Engineer: A proline sits in the loop just before a strand in our target, a helix-turn-helix DNA binding domain protein from an unclassified Zitchvirus.

The target sequence is: MTDKPRLLRQGQAAEYIGVGISTIQRMIASGALPTVQLTPKGWPMIDRHDLDAYIEQRKQAKEIAG

The starting antibody Fv is: VH: QVQLVQSGGGLVQPGGSLRVSCAASGFTLSSSIMDWVRQAPGKGFEWVGRSTLFQGELTTEYAASVRGRFTISRHTSEDLLYLELNTVKTEDTAVYFCARVEMVTSGGITRNTLPAIWGQGTMVTVSS VL: DIQMTQSPSSVSASVGDRVIITCRASQGIYRALAWYQQKPGRAPRLLIYDASTLQSGVPSRFSGRGSGTEFTLTINSLQPEDFATYYCQQQLFGLLTFGGGTKVEIK

This is the structural model for those sequences.
Amino acid sequence: MTDKPRLLRQGQAAEYIGVGISTIQRMIASGALPTVQLTPKGWPMIDRHDLDAYIEQRKQAKEIAG
Amino acid sequence: QVQLVQSGGGLVQPGGSLRVSCAASGFTLSSSIMDWVRQAPGKGFEWVGRSTLFQGELTTEYAASVRGRFTISRHTSEDLLYLELNTVKTEDTAVYFCARVEMVTSGGITRNTLPAIWGQGTMVTVSS
Amino acid sequence: DIQMTQSPSSVSASVGDRVIITCRASQGIYRALAWYQQKPGRAPRLLIYDASTLQSGVPSRFSGRGSGTEFTLTINSLQPEDFATYYCQQQLFGLLTFGGGTKVEIK
């Protein structure tokens, strides 16, 4: 059994959904993808469950060109 | 203080074009997420689109109802946001609002995008 | 799309009344919900975000609660300036949708 980390760095998130890191960065910048910061000066992380939920919502929603 | 002042709009025939404008004051437009939202007479709100400036490039998203017909652009040095309405339909008749979107941080989680600061609205009427 | 269903569509009330407005999402949106007030001819005013957090300058007689799919806005002791139309708006993942609105009118 392979356990994947719950919280991903931006590069890990990009790899997880098969996009470039700039795509993840744009999603964060536009407010489309939530981030988690475990400490006040820590790196912003992406919750894998939020990334999964984001993808599922986009599959069910009207197509939005972006 | 922070405010959004809109201009443009008016009467346009079906198939025509017009541009509505939004001027920001009290904040830097280039670092802000900006939305267009419309309200047909006597109706609720419909999100139209979003613009974000990321690494010097404008990223835009549009509602399916206007995709391919409307264009969001900015004049960043002048703190101006534009919505160009092309190939308009009678269904596009509405008051158009620009809004600054704010991101919410709670408990170390940055989530939510919401139009928190709104312009006064600009009426667009599409009629033959 | 996430559908947002508001109820009631209108309510008649008197000054001093408690008014409760409900918003339901067609799928879970966590706490990603905002409430707005709009008076005729005016832009909407943000009242509450993240389901229950009051925006700065909003009177404490307004309160929000809920998570997942069901949310409420409560106006305790309605004031003359509170007669307006109220809208919920889901905030999840940049895919914005609004409820149909609730008009609060003088009884």

Analyst: That is target P34. Numbering runs sequentially along each chain, including the heavy (HC) and light (LC) chains. Every structure here, and every verdict on binding, comes from computation rather than measurement.

Engineer: What does HC L58E, in CDR-H2, do?

Analyst: It ranks about level with the start. Neither has a reliable pose, so there are no contacts to interpret, and we keep leucine.

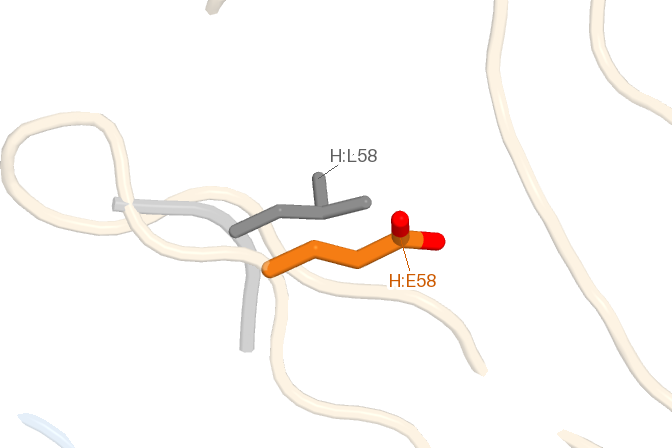
HC L58E, with no target residue near enough to draw; close-ups show old side chains in gray, new ones in orange and target residues in blue. Throughout, dashed lines are the polar contacts of just the one model drawn; the text follows the consensus of the predictions, so the two can differ.

Engineer: And LC Y30K, in CDR-L1?

Analyst: This mutant scores above the start and becomes the working design. A credible pose emerges, with the lysine forming a salt bridge to target D50. That charge pairing, unavailable to tyrosine, may help settle the antibody in place.

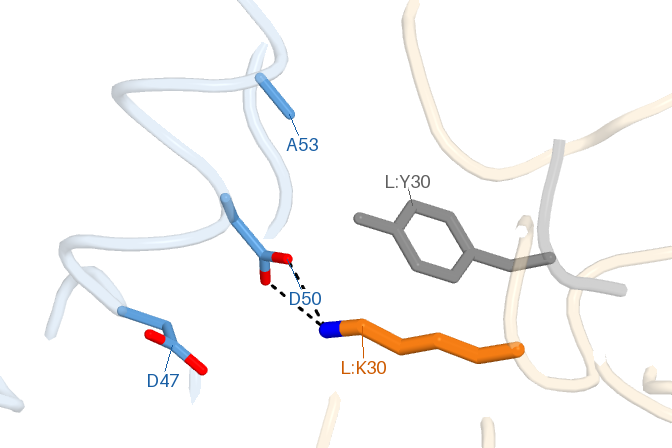
LC Y30K with target D47, D50 and A53.

Engineer: How does HC F54M fare in CDR-H2?

Analyst: It is expected to be a weaker binder. Phenylalanine lies against Q25, R26 and A29 on a target helix, while the mutant has no dependable pose. Flexible methionine may offer that helix too little defined shape.

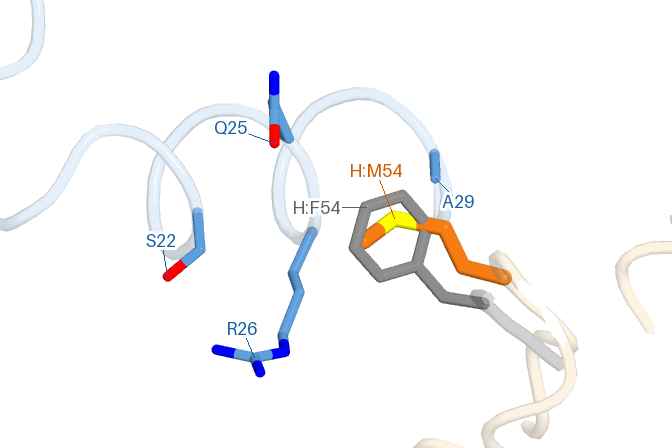
HC F54M with target S22, Q25, R26 and A29.

Engineer: What about HC R50Q, in the same loop?

Analyst: The ranking hardly moves, so arginine stays. Its hydrogen bond to the target S30 backbone gives way to a glancing contact. HC T52 and T113 lose packing, while LC F93 gains some on target D50. That hydrogen bond appears dispensable.

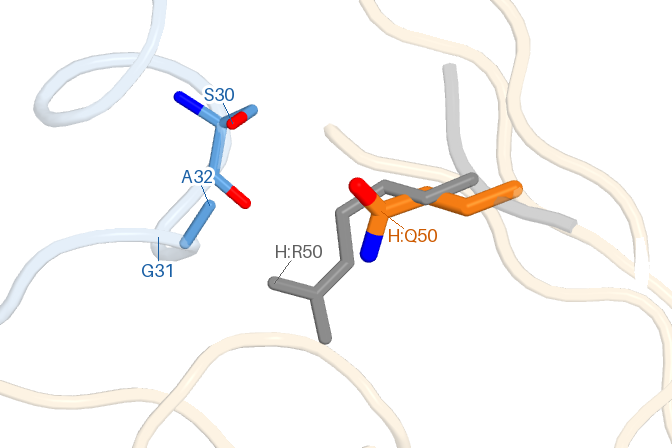
HC R50Q with target S30, G31 and A32.

Engineer: And HC R50N?

Analyst: That ranks far worse, and the pose becomes uncertain. Arginine bonds to target S30 and glutamine just reaches it, so asparagine, one carbon shorter than glutamine, may fall short. Reach seems more important than charge.

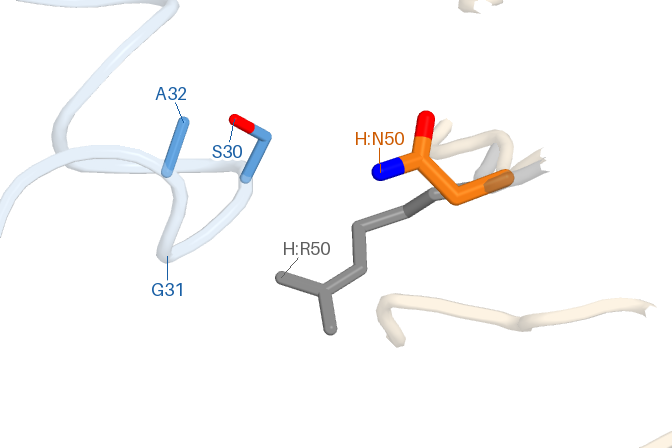
HC R50N laid onto the working design's pose, with target S30, G31 and A32.

Engineer: What happens with HC T59Y, also in CDR-H2?

Analyst: It scores on a par with the working design. Threonine only grazes target R26, whereas tyrosine rests against it. The added contact brings no evident benefit, and we leave it out.

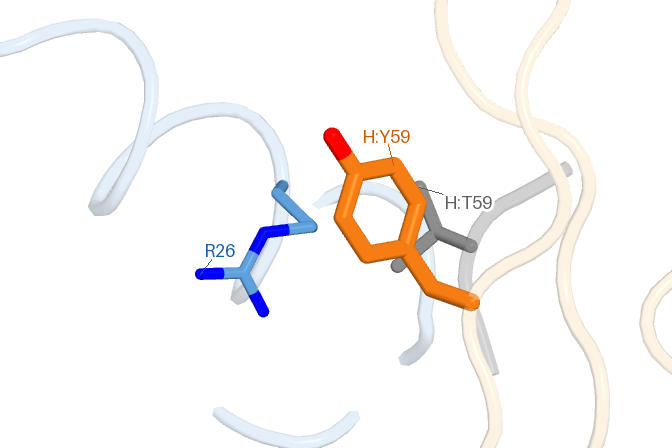
HC T59Y with target R26.

Engineer: What about HC I109V, in CDR-H3?

Analyst: Predicted binding is essentially unchanged, and isoleucine stays. Both residues pack against V36 and share a backbone hydrogen bond with Q37 on the target strand, so the extra carbon seems unnecessary. LC F93 also picks up contact with target D50.

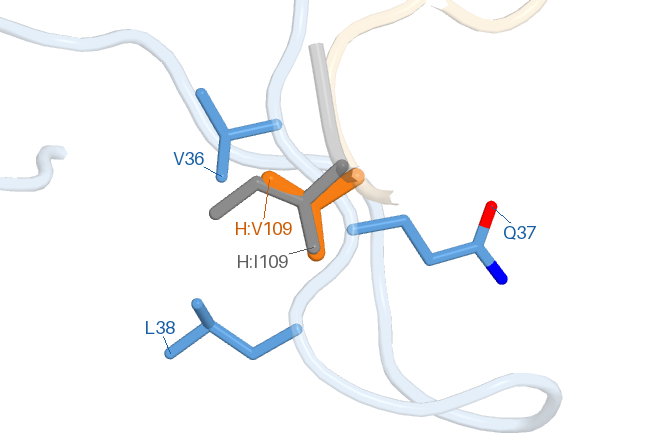
HC I109V with target V36, Q37 and L38.

Engineer: How does LC L95T do in CDR-L3?

Analyst: It ranks better and joins the working design. Leucine brushes target Q57 and threonine brushes target R58, which explains little. However, new backbone hydrogen bonds link LC D1 to target Q57 and LC G94 to target G31. The smaller residue may let its neighbours settle closer.

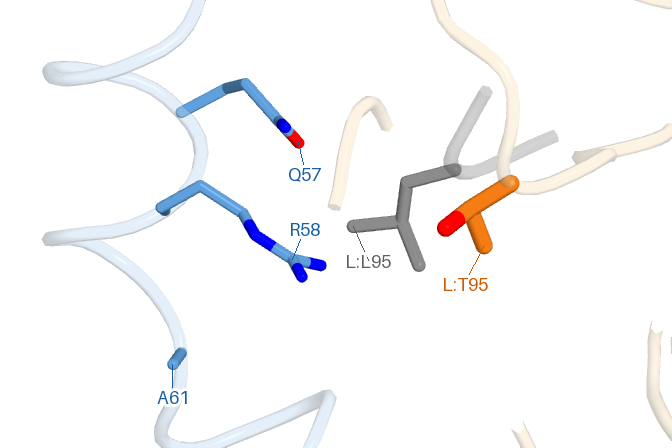
LC L95T with target Q57, R58 and A61.

Engineer: And HC T52D, in CDR-H2?

Analyst: This mutant scores far below the working design, with no trustworthy pose. Threonine sits against target A29 and S30. Aspartate would put a charge against those small, neutral residues, probably shedding water without finding a partner.

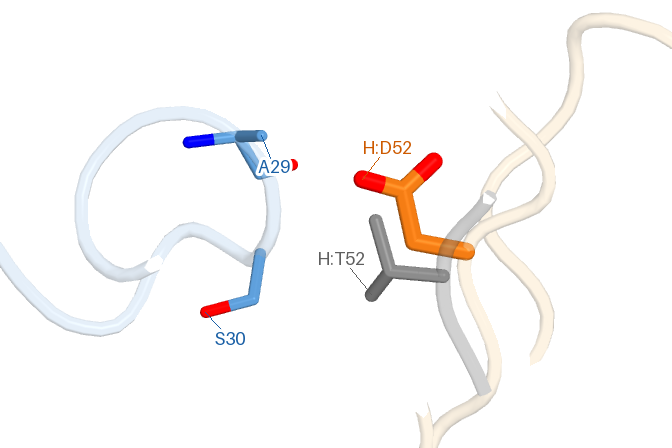
HC T52D laid onto the working design's pose, with target A29 and S30.

Engineer: What does HC F54I do?

Analyst: It ranks about the same, so we retain phenylalanine. Isoleucine keeps the packing on target R26 and A29 but not Q25, and HC T52 loses its contact with target A29. Taken with methionine, this suggests a fairly rigid hydrophobic group suffices, aromatic or not.

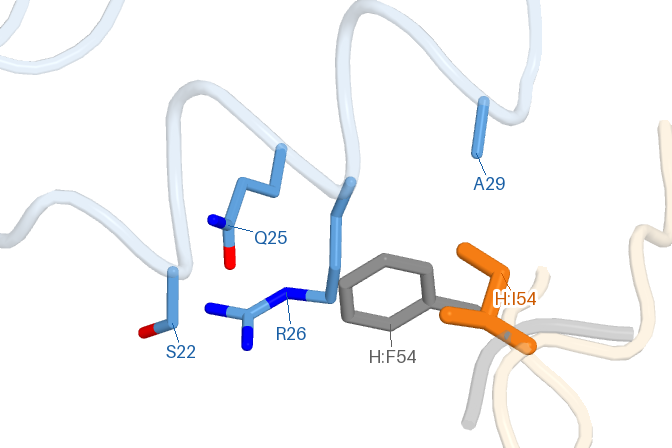
HC F54I with target S22, Q25, R26 and A29.

Engineer: What about LC G94L, in CDR-L3?

Analyst: We expect a stronger binder, and the edit carries forward. Glycine makes backbone hydrogen bonds with target G31 and A32. Leucine keeps the latter, packs against A32 and adds a backbone bond to target Q57. LC F93 gains packing on target L33, and HC T113 trades packing on target G31 for a hydrogen bond. The snugger fit apparently outweighs HC R67 approaching the like-charged target R58.

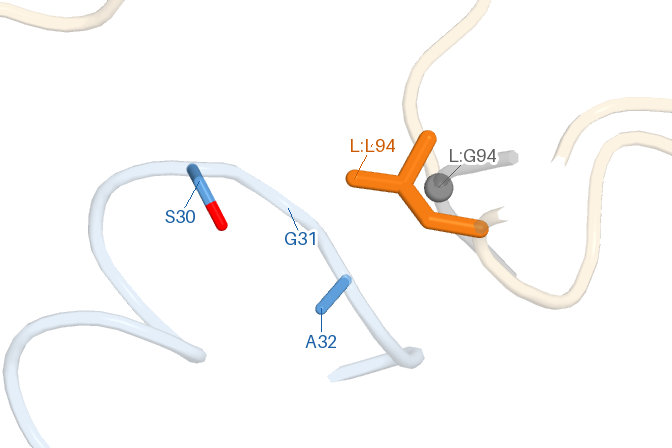
LC G94L with target S30, G31 and A32.

Engineer: And LC L94F?

Analyst: It ranks much worse. The ring contacts target G31, A32 and Y54, but both of leucine's hydrogen bonds disappear and the antibody shifts. HC G108 replaces HC I109 as the backbone partner of target Q37. The ring is probably too bulky for the original arrangement.

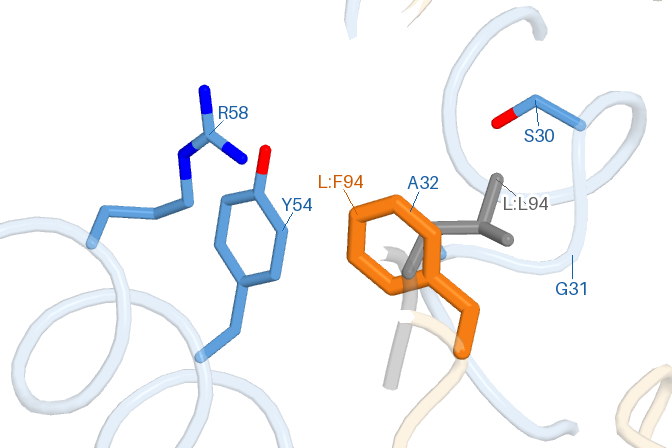
LC L94F with target S30, G31, A32, Y54 and R58.

Engineer: How does HC R111Y fare in CDR-H3?

Analyst: It scores below the working design. Arginine pairs its backbone with target T35 and hydrogen-bonds to target Q37; tyrosine instead leans on target P34. HC G108 and T110 take over the strand pairing, a slip of one residue. Arginine's long polar side chain may help hold the original alignment.

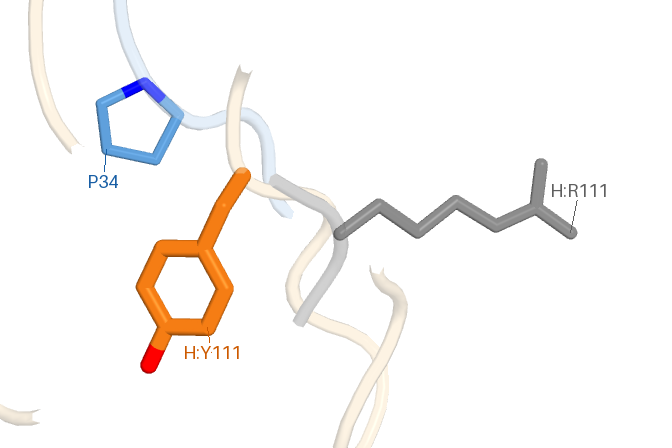
HC R111Y with target P34, the old binder laid onto the new pose.

Engineer: What about LC L92Y, in CDR-L3?

Analyst: The two rank about equally, and leucine stays. Tyrosine preserves contact with target P34 and adds packing and a hydrogen bond to target D50. LC K30 gains a salt bridge to target D47 but nears target R6, another positive charge, and LC D1 loses its bond to target Q57. The gains and losses may cancel.

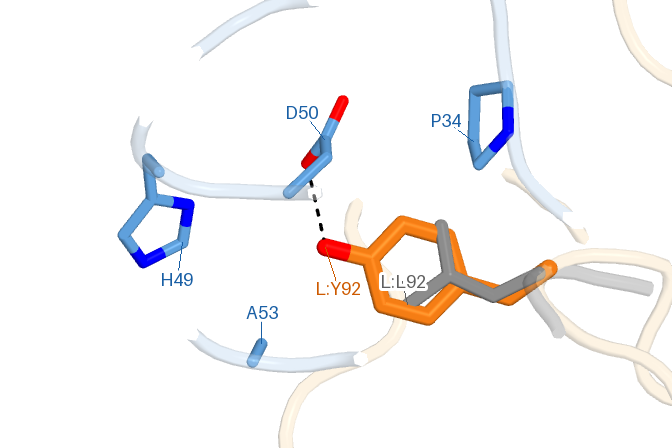
LC L92Y with target P34, H49, D50 and A53.

Engineer: And LC L94P?

Analyst: A much weaker binder is expected. Proline only skims target G31 and A32, leucine's hydrogen bonds vanish, and the pose moves, with CDR-H3 slipping along the strand. Proline has no backbone NH and restricts the loop's shape, either of which could disrupt bonding here.

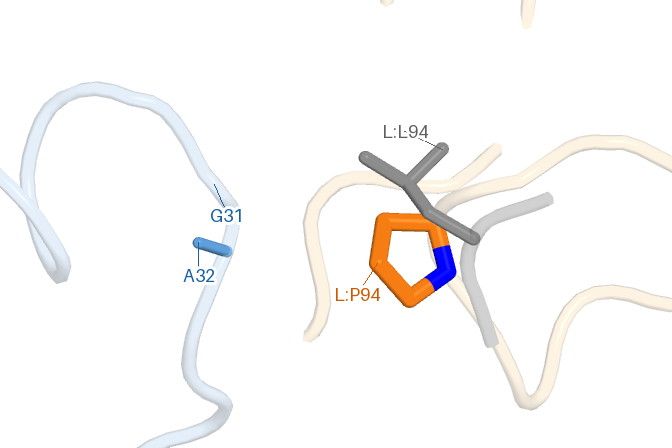
LC L94P with target G31 and A32, the old binder laid onto the new pose.

Engineer: What does HC I109Y do?

Analyst: It scores far below the working design. Tyrosine still touches target V36, reaches target P34 and hydrogen-bonds to target D50, but isoleucine's backbone bond to target Q37 is gone. HC R111 loses both its strand bonds, and HC E61 its salt bridge to target R58. Since valine is tolerated, the large ring probably pushes the loop out of alignment.

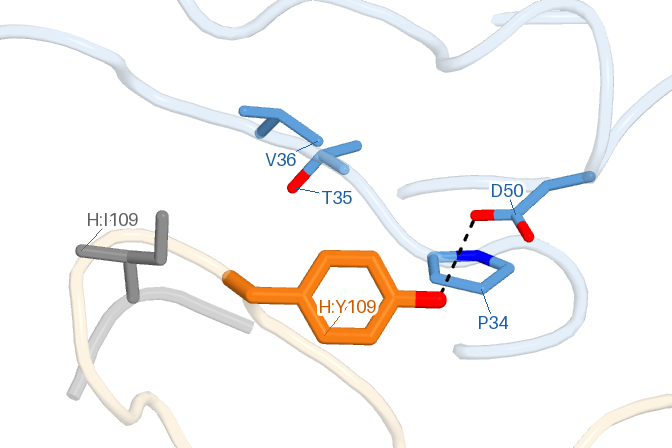
HC I109Y with target P34, T35, V36 and D50, the old binder laid onto the new pose.

Engineer: Which design comes out on top?

Analyst: The one carrying LC Y30K, L95T and G94L. It ranks far better than the start, though confidence in its predicted interface is only moderate.

Its sequence is: VH: QVQLVQSGGGLVQPGGSLRVSCAASGFTLSSSIMDWVRQAPGKGFEWVGRSTLFQGELTTEYAASVRGRFTISRHTSEDLLYLELNTVKTEDTAVYFCARVEMVTSGGITRNTLPAIWGQGTMVTVSS VL: DIQMTQSPSSVSASVGDRVIITCRASQGIKRALAWYQQKPGRAPRLLIYDASTLQSGVPSRFSGRGSGTEFTLTINSLQPEDFATYYCQQQLFLTLTFGGGTKVEIK

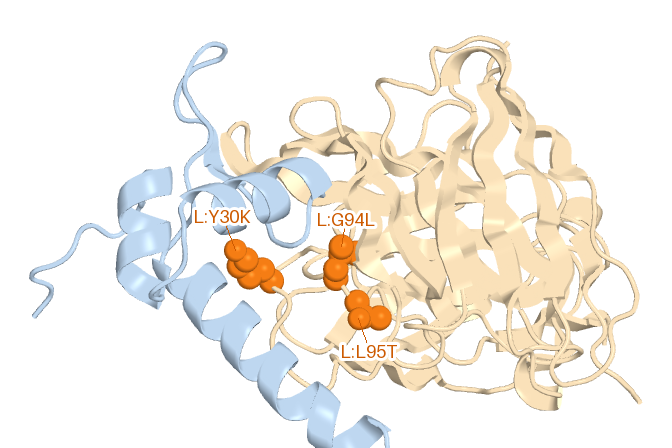
The final complex, with the target pale blue, the binder pale orange and side chains that differ from the start as orange spheres.

Engineer: So what does this target want from a binder?

Analyst: The predictions favor backbone pairing supported by well-sized side chains. Along target T35 to Q37, that means isoleucine or valine at HC 109 and arginine at HC 111. Against the target helix from Q25 to S30, they favor phenylalanine or isoleucine at HC 54, threonine at HC 52, and arginine or glutamine at HC 50.

On the light chain, they favor lysine at LC 30 facing target D50, leucine at LC 94 against target A32, and the smaller threonine at LC 95. LC F93 spans target L33, P34 and the helix from D50 to Q57, though no edit tests it.

They disfavor aspartate at HC 52, asparagine at HC 50, methionine at HC 54, proline at LC 94, and aromatic rings at LC 94, HC 109 or HC 111. Those rings make new contacts, but each comes with CDR-H3 slipping along the target strand.